Target, the Rieske (2Fe-2S) protein from Streptomyces: MLCGAALVSAGAVGLTATACGEGGSQPAEAVGEPVQLGPAEEVPVGGAQLYRDEKVLVCRPEAGEYRAFSAVCPHAGCVLSGIRDDVAVCSCHGSTFEPATGEVLRGPAEEPLTPLELEIDAGDGVMVARPQA

Starting minibinder: QLEYEDYKNVEFDEEEKEILEKAREVHKRMVERNFKEFGIEPQEDDYEQYENPGLQLLFRFFVYNYKHNKEKLDEYYKGGGYSDLFEEILKEL

This is the structural model for those sequences.
Amino acid sequence: MLCGAALVSAGAVGLTATACGEGGSQPAEAVGEPVQLGPAEEVPVGGAQLYRDEKVLVCRPEAGEYRAFSAVCPHAGCVLSGIRDDVAVCSCHGSTFEPATGEVLRGPAEEPLTPLELEIDAGDGVMVARPQA
Amino acid sequence: QLEYEDYKNVEFDEEEKEILEKAREVHKRMVERNFKEFGIEPQEDDYEQYENPGLQLLFRFFVYNYKHNKEKLDEYYKGGGYSDLFEEILKEL
């Protein structure tokens, strides 16, 4: 255990060294700037769509409801590999996630996918994902 | 002691380079097993992301501390997330 405080010392976040995703490169961080995706209607109702280049996972539980999450796996910063049987999967180390909530279904990841804000332009119906405030 | 971001600048000797190559090889096999298990065909850019800078930095962190500061590696290892990967790498060293 050792803990908490010393382990959580200023470098504790650095000790998590999940900072592997903080290497300063493109996939190290979740979406940091607003990013344009595709038309909202292309996301299947009752399903999800993975935007790997944009690093965003969009889930559409019902026709008028959308949820967005970073597709950057919190374990080591890999981008999710796909959606299989309604489960979002990361092939780097085998983590899997629930697309509707971002929760971990199978480790080694221990934290959920980071939620994003999703806006749909009223004019053209195109989604834009951005970090939550 | 080195800060985590400094591991990208560490020069490795011949033995350390061999360990680094082994770590990458073990990780690639793990990734291939996971794609097979999930039933997802890897695409060309999937191979590019497995060389991402964060993973490269992680491998360099492992190699340096395996050789020079095993206590730090043990603390990191006990802290979670990478134990399966590190265990597989250690079995081949």

All structures and binding outcomes here are computed predictions, not measurements.

## Round 1

Problem: Assess whether the starting binder, the first template, is predicted to gain or lose affinity with Q43W and L85Y.

Solution: It is predicted to lose affinity. In the template, loop residue Gln43 hydrogen-bonds to target Arg52, while Leu85 in helix 6 grazes target His93. The variant cannot be placed reliably, so its contacts are unknown. Either bulky ring may fit poorly.

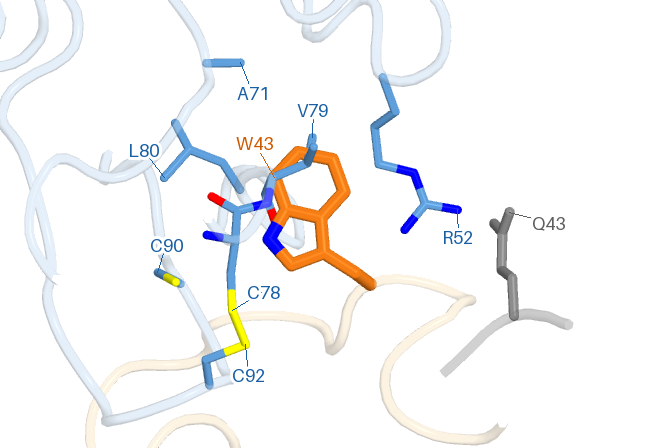
Q43W overlaid on the template's pose near target Arg52 and Val79, with the old side chain gray, the new one orange and target residues blue. Each close-up shows one of several predicted models, with close polar atoms joined by dashes; a bond that most other predictions lack is treated as absent in the text.

## Round 2

Problem: Is the M30Y, F38I variant, altered in helix 2, worth pursuing for binding?

Solution: No, it is predicted to bind far worse. The template's Met30 rests on target His93, and its Phe38 covers target Val89, Ser91, Gly94, Thr96 and Arg106. No dependable complex emerges. Isoleucine probably cannot span the surface a flat ring does, though Tyr30 may share the blame.

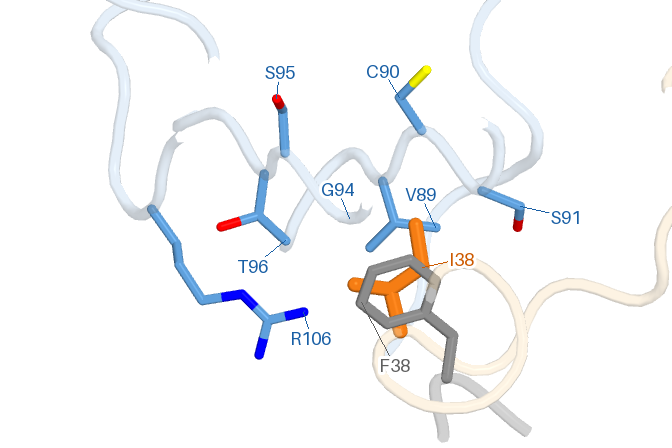
F38I overlaid on the template's pose near target Val89, Thr96 and Arg106.

## Round 3

Problem: Gain, loss or no change from N34S and L58V?

Solution: A predicted loss. The template's Asn34, in helix 2, hydrogen-bonds to the backbone of target Ser91, whereas Leu58 in helix 4 has no stable contact. The variant's placement is uncertain. Serine may be too short for that bond, or valine may weaken its helix.

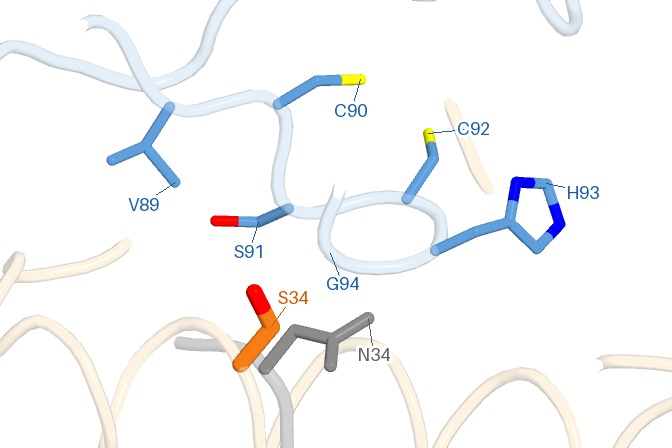
N34S near target Ser91 and Gly94.

## Round 4

Problem: True or false: Y4T with F38Y is expected to cost the binder some of its binding.

Solution: True, binding is predicted to fall, and the pose becomes unreliable. Binder Tyr4, in helix 1, has no lasting target contact, which makes position 38 the likelier cause. Tyrosine keeps the ring, but its hydroxyl may be hard to accommodate against the target's strands.

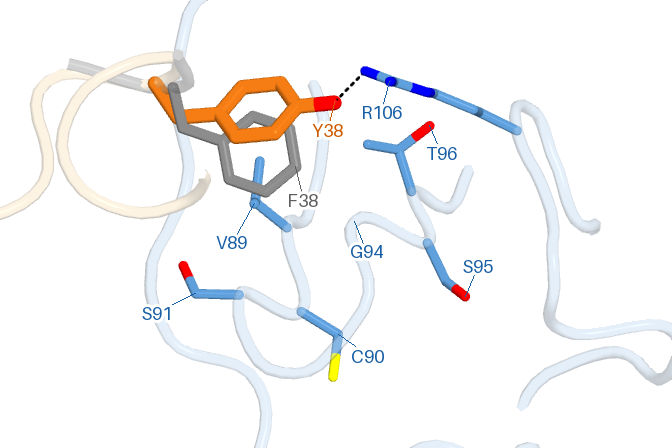
F38Y near target Val89, Thr96 and Arg106.

## Round 5

Problem: Assess whether L55M with G81L is likely to raise or lower the predicted affinity.

Solution: It raises the predicted affinity. In binder helix 4, Leu55 only brushes the target, whereas the longer, flexible Met55 settles against target His93. In a binder loop, Leu81 keeps glycine's backbone hydrogen bond to target His75 and adds packing against target Glu110. Either new contact could help. This variant becomes the template.

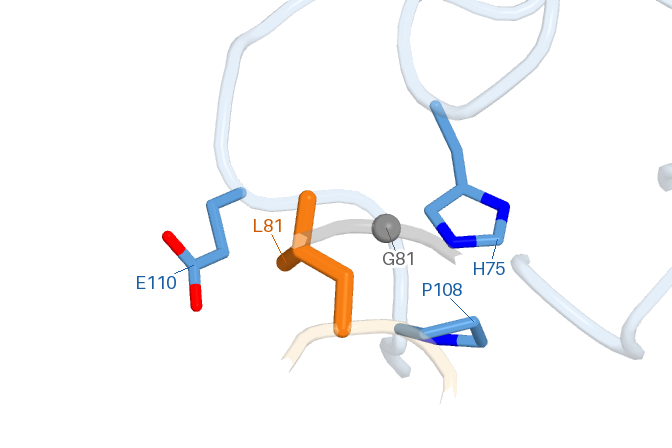
G81L near target His75, Pro108 and Glu110.

## Round 6

Problem: Is the E37D, M55L variant worth pursuing for binding?

Solution: No, it is expected to bind worse. Glu37 in binder helix 2 forms a salt bridge with target Arg106, which the shorter aspartate loses despite its identical charge. Leu55 lies against target Ala76 instead of His93. Binder Leu85 picks up His93, apparently without making up the difference.

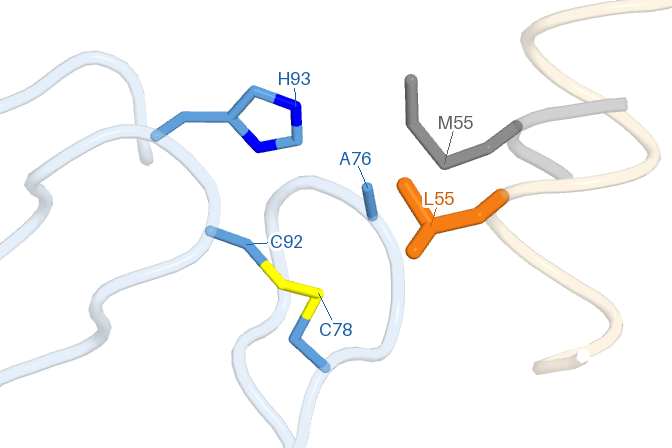
M55L near target Ala76, Cys78, Cys92 and His93.

## Round 7

Problem: Gain, loss or no change from F38Y and N52D?

Solution: A large predicted loss, with no trustworthy pose. Tyrosine again replaces the binder's broadly packed Phe38. Asn52, in binder helix 3, only skims target Ala76 and Cys78, and a charge beside those uncharged residues could add to the cost.

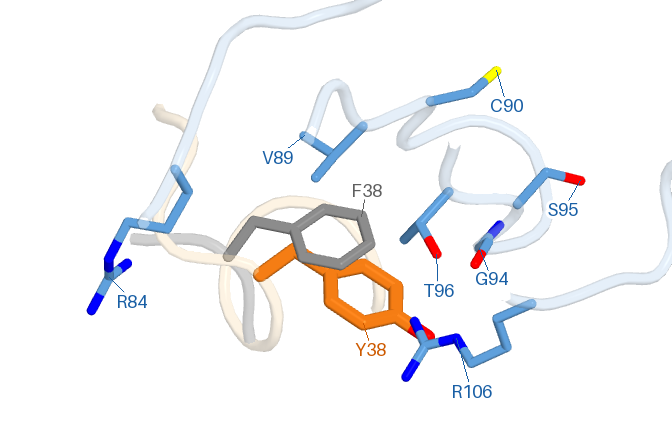
F38Y overlaid on the template's pose near target Arg84, Val89 and Thr96.

## Round 8

Problem: True or false: N34T with M55L is expected to weaken binding.

Solution: True, according to the prediction, which cannot settle on a complex. Like serine, threonine is shorter than the binder's Asn34 and may miss the backbone of target Ser91. The variant also gives up the methionine that meets target His93, so the causes cannot be separated.

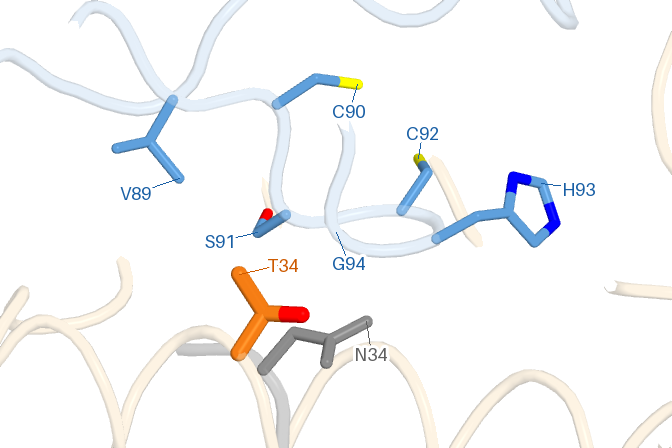
N34T near target Ser91 and Gly94.

## Round 9

Problem: Assess whether the F35L, P53S, L58E variant is predicted to gain or lose affinity.

Solution: It is predicted to gain a great deal. Leu35 in binder helix 2 keeps phenylalanine's packing on target Ser81 and Ser91. Binder positions 53 and 58, previously without stable contacts, now engage: loop residue Ser53 meets target Cys78, and Glu58 hydrogen-bonds to target His93, a natural partner for a carboxylate.

The pose shifts, taking binder His27 and Met30 off His93 while bringing binder Phe38 onto target Val87 and binder Ile40 onto target Val89. No single change can be credited, and all three enter the template.

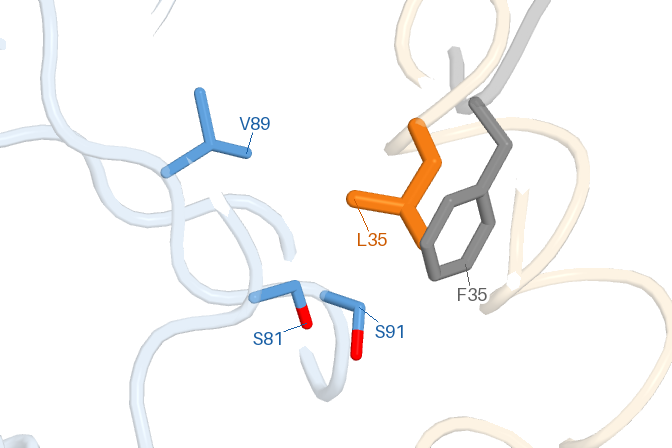
F35L near target Ser81, Val89 and Ser91.

## Round 10

Problem: Is the L35M, E37D, F86L variant worth pursuing for binding?

Solution: No, predicted binding is much worse. Binder Met35 keeps leucine's contacts, and position 86 in helix 6 has no steady contact either way. The pose moves, and Asp37 again fails to bridge to target Arg106. That is the clearest suspect, although losing Phe86 might also disturb the binder's fold.

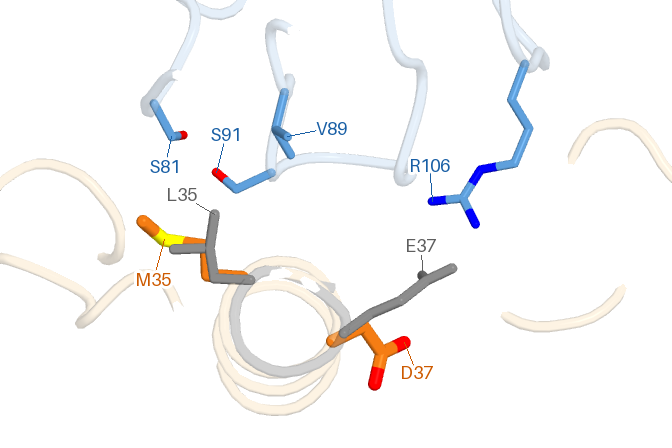
L35M and E37D near target Ser81, Ser91 and Arg106.

## Round 11

Problem: Gain, loss or no change from G54K and Y76A?

Solution: Essentially no predicted change. Lys54 in binder helix 4 keeps glycine's backbone-to-backbone hydrogen bond with target Ala76, a bond that needs no particular side chain. Its added packing on target Pro27 and Ala76 brings no net benefit in the shifted pose. Binder position 76, in helix 5, remains unengaged. The template stays.

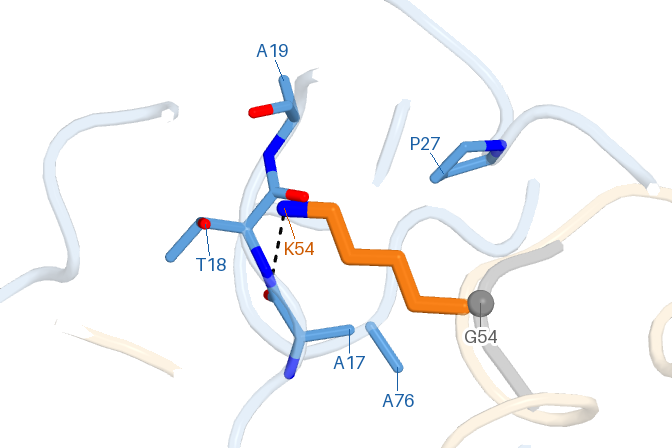
G54K near target Pro27 and Ala76, with the old binder overlaid on the new pose.

## Round 12

Problem: True or false: Q49S with E58D would cost the binder some predicted affinity.

Solution: False; predicted binding holds about level. Gln49 in binder helix 3 hydrogen-bonds to the backbone of target Val79 and lies against target Cys78 and Cys92; serine keeps only Cys78. Binder Asp58 still hydrogen-bonds to target His93. As the pose shifts, new packing by binder Tyr77 and Lys78 may offset the losses. The template is unchanged.

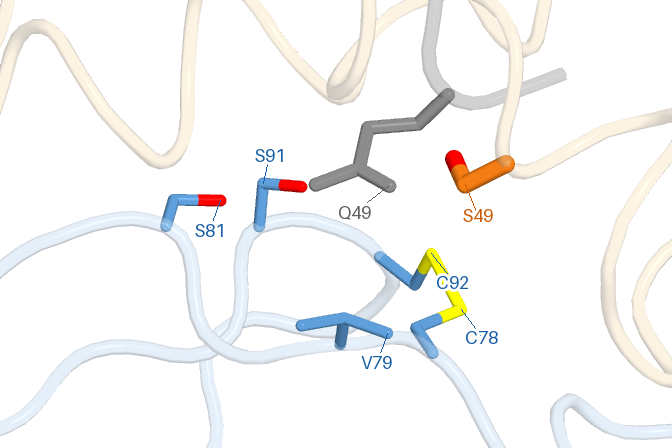
Q49S near target Cys78, Val79 and Cys92.

## Round 13

Problem: Assess whether S53T with G79A is likely to raise or lower the predicted affinity.

Solution: The predicted affinity rises. With its extra methyl group, binder Thr53 packs against target Gly77 as well as Cys78. Binder Ala79 has no stable contact, like the glycine before it, but may steady helix 5. Both changes join the template.

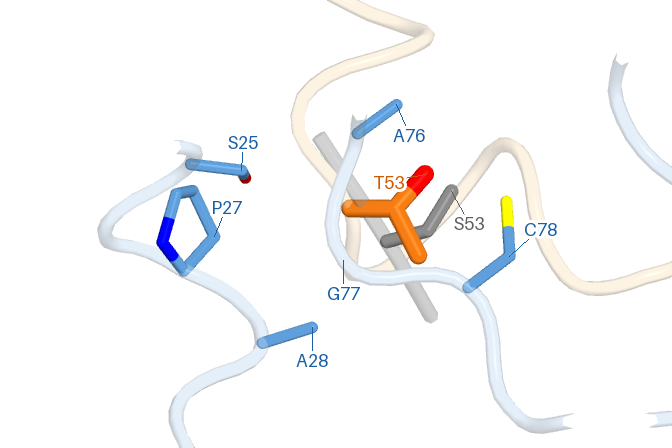
S53T near target Gly77 and Cys78.

## Round 14

Problem: Is the V10I, N52V variant worth pursuing for binding?

Solution: Not for binding, which is predicted to stay about the same. Binder loop position 10 remains uninvolved. Val52 gains contact with target Cys78, but binder Thr53 loses its packing and binder Gly54 its bond to target Ala76. This looks like an even trade, and the template stands.

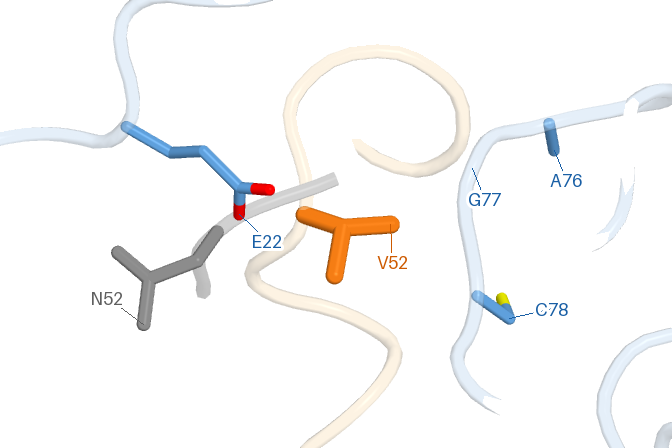
N52V near target Ala76, Gly77 and Cys78.

## Round 15

Problem: Gain, loss or no change from F38L and N52D?

Solution: A large predicted loss. The template's Phe38 covers target Val87, Val89, Thr96 and Arg106, and its backbone hydrogen-bonds to target Arg84. Leucine keeps only Val89, while binder position 52 makes no steady contact before or after. Hydrophobicity alone seems insufficient at position 38, though Asp52 cannot be cleared.

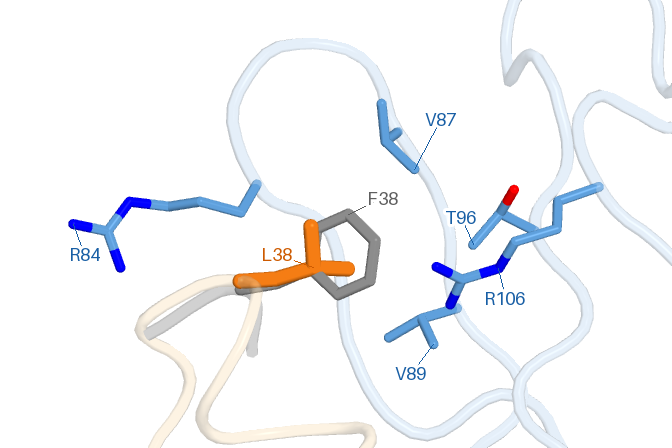
F38L near target Val87, Val89, Thr96 and Arg106.

## Round 16

Problem: True or false: L35S, G39E and Q49L together are expected to weaken binding.

Solution: True, and the predicted drop is large. Binder Ser35 hydrogen-bonds to target Ser91 but gives up leucine's packing on target Ser81, Val89 and Ser91. Binder Glu39 rests against target Arg84 without the backbone hydrogen bond that Gly39 makes from this loop. Leu49 loses all of glutamine's contacts, and the pose moves. Each could contribute.

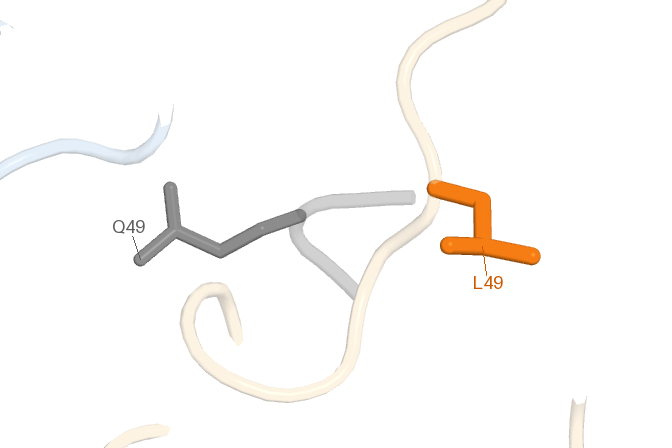
Q49L, with the old binder overlaid on the new pose and no target residue near enough to draw.

## Round 17

Problem: Assess whether the E37S, Q43R, L85R variant is predicted to gain or lose affinity.

Solution: It is predicted to lose affinity. Binder Ser37 forfeits the salt bridge to target Arg106, and binder Arg43 puts a positive charge beside target Arg52, which Gln43 merely grazes. Binder Arg85 gains hydrogen bonds to target His93 and the Cys92 backbone, but binder His27 loses its own bond to Cys92. The electrostatic costs plausibly outweigh the gains.

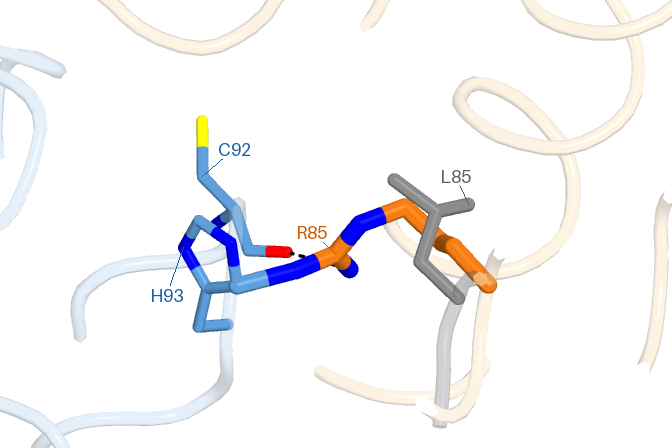
L85R near target Cys92 and His93, with the old binder overlaid on the new pose.

## Round 18

Problem: Is the I40F, L85Q variant worth pursuing for binding?

Solution: No, it is predicted to bind worse. In the loop after binder helix 2, Phe40 keeps isoleucine's contacts with target Gly82, Arg84 and Val89 and adds Ile83, but binder Leu35 loses Val89. Binder Gln85 bonds to the target Cys92 backbone while binder His27 again lets go. The new contacts may simply displace better ones.

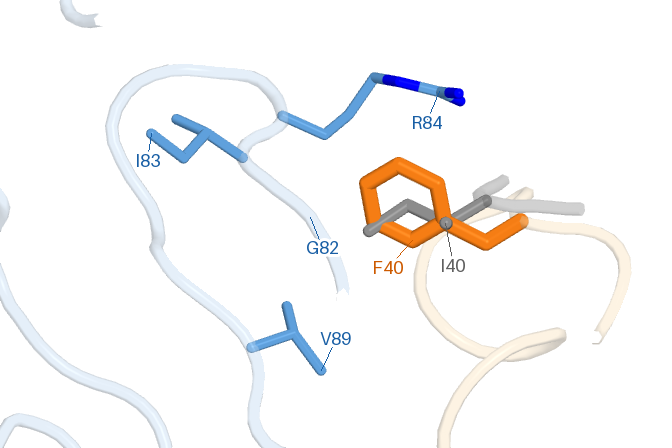
I40F near target Gly82, Ile83, Arg84 and Val89.

## Round 19

Problem: Gain, loss or no change from M30I and Q49I?

Solution: A predicted loss. Binder position 30 stays marginal to target Ser91 and Cys92. Ile49, like leucine, loses glutamine's packing and its bond to target Val79. The pose shifts, and binder Thr53 leaves target Cys78. Since serine is tolerated in round 12, position 49 may favor a polar side chain.

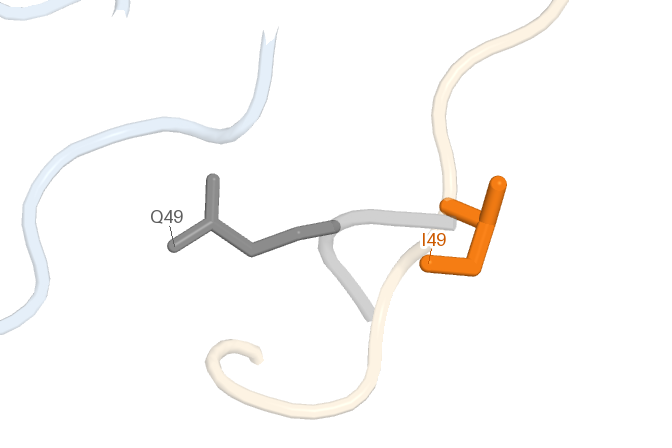
Q49I, with the old binder overlaid on the new pose and no target residue near enough to draw.

## What the target wants

The best design is the round 13 template, carrying F35L, P53T, L55M, L58E, G79A and G81L. It has a confidently modelled interface and is predicted to bind far better than the start.

Final sequence: QLEYEDYKNVEFDEEEKEILEKAREVHKRMVERNLKEFGIEPQEDDYEQYENTGMQLEFRFFVYNYKHNKEKLDEYYKAGLYSDLFEEILKEL

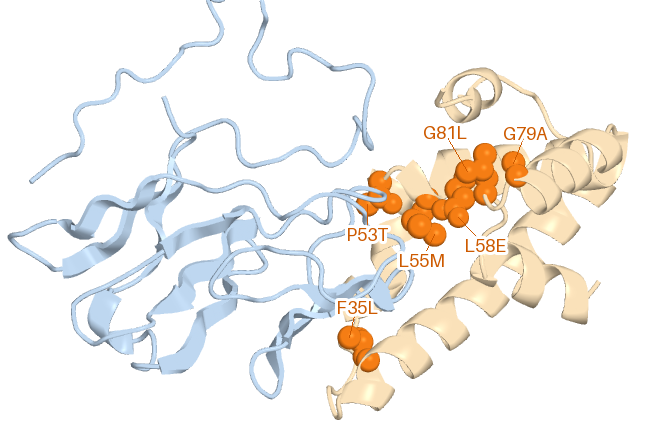
The final complex, with the target pale blue, the binder pale orange and side chains that differ from the start as orange spheres.

Against the target's strands, the predictions favor the binder's Phe38 ring, flanked by aliphatic Leu35 and Ile40, with Gly39 bonding to target Arg84. Binder Asn34 supplies an amide for the target Ser91 backbone, and binder Glu37 a long acidic side chain for target Arg106. Binder Asp45 and Asp46, never varied, pair with target Arg52.

Against the target's loops, they favor a polar binder residue at 49, threonine at 53 beside target Gly77 and Cys78, and methionine at 55 and an acid at 58 for target His93. Binder His27 and Gly54 bond to the target backbone at Cys92 and Ala76.

They disfavor replacing binder Phe38, shortening Asn34 or Glu37, branched hydrophobic residues at 49, a positive charge near target Arg52, and polar residues at 85 that may compete with binder His27. Because every round combines changes, these preferences remain inferences.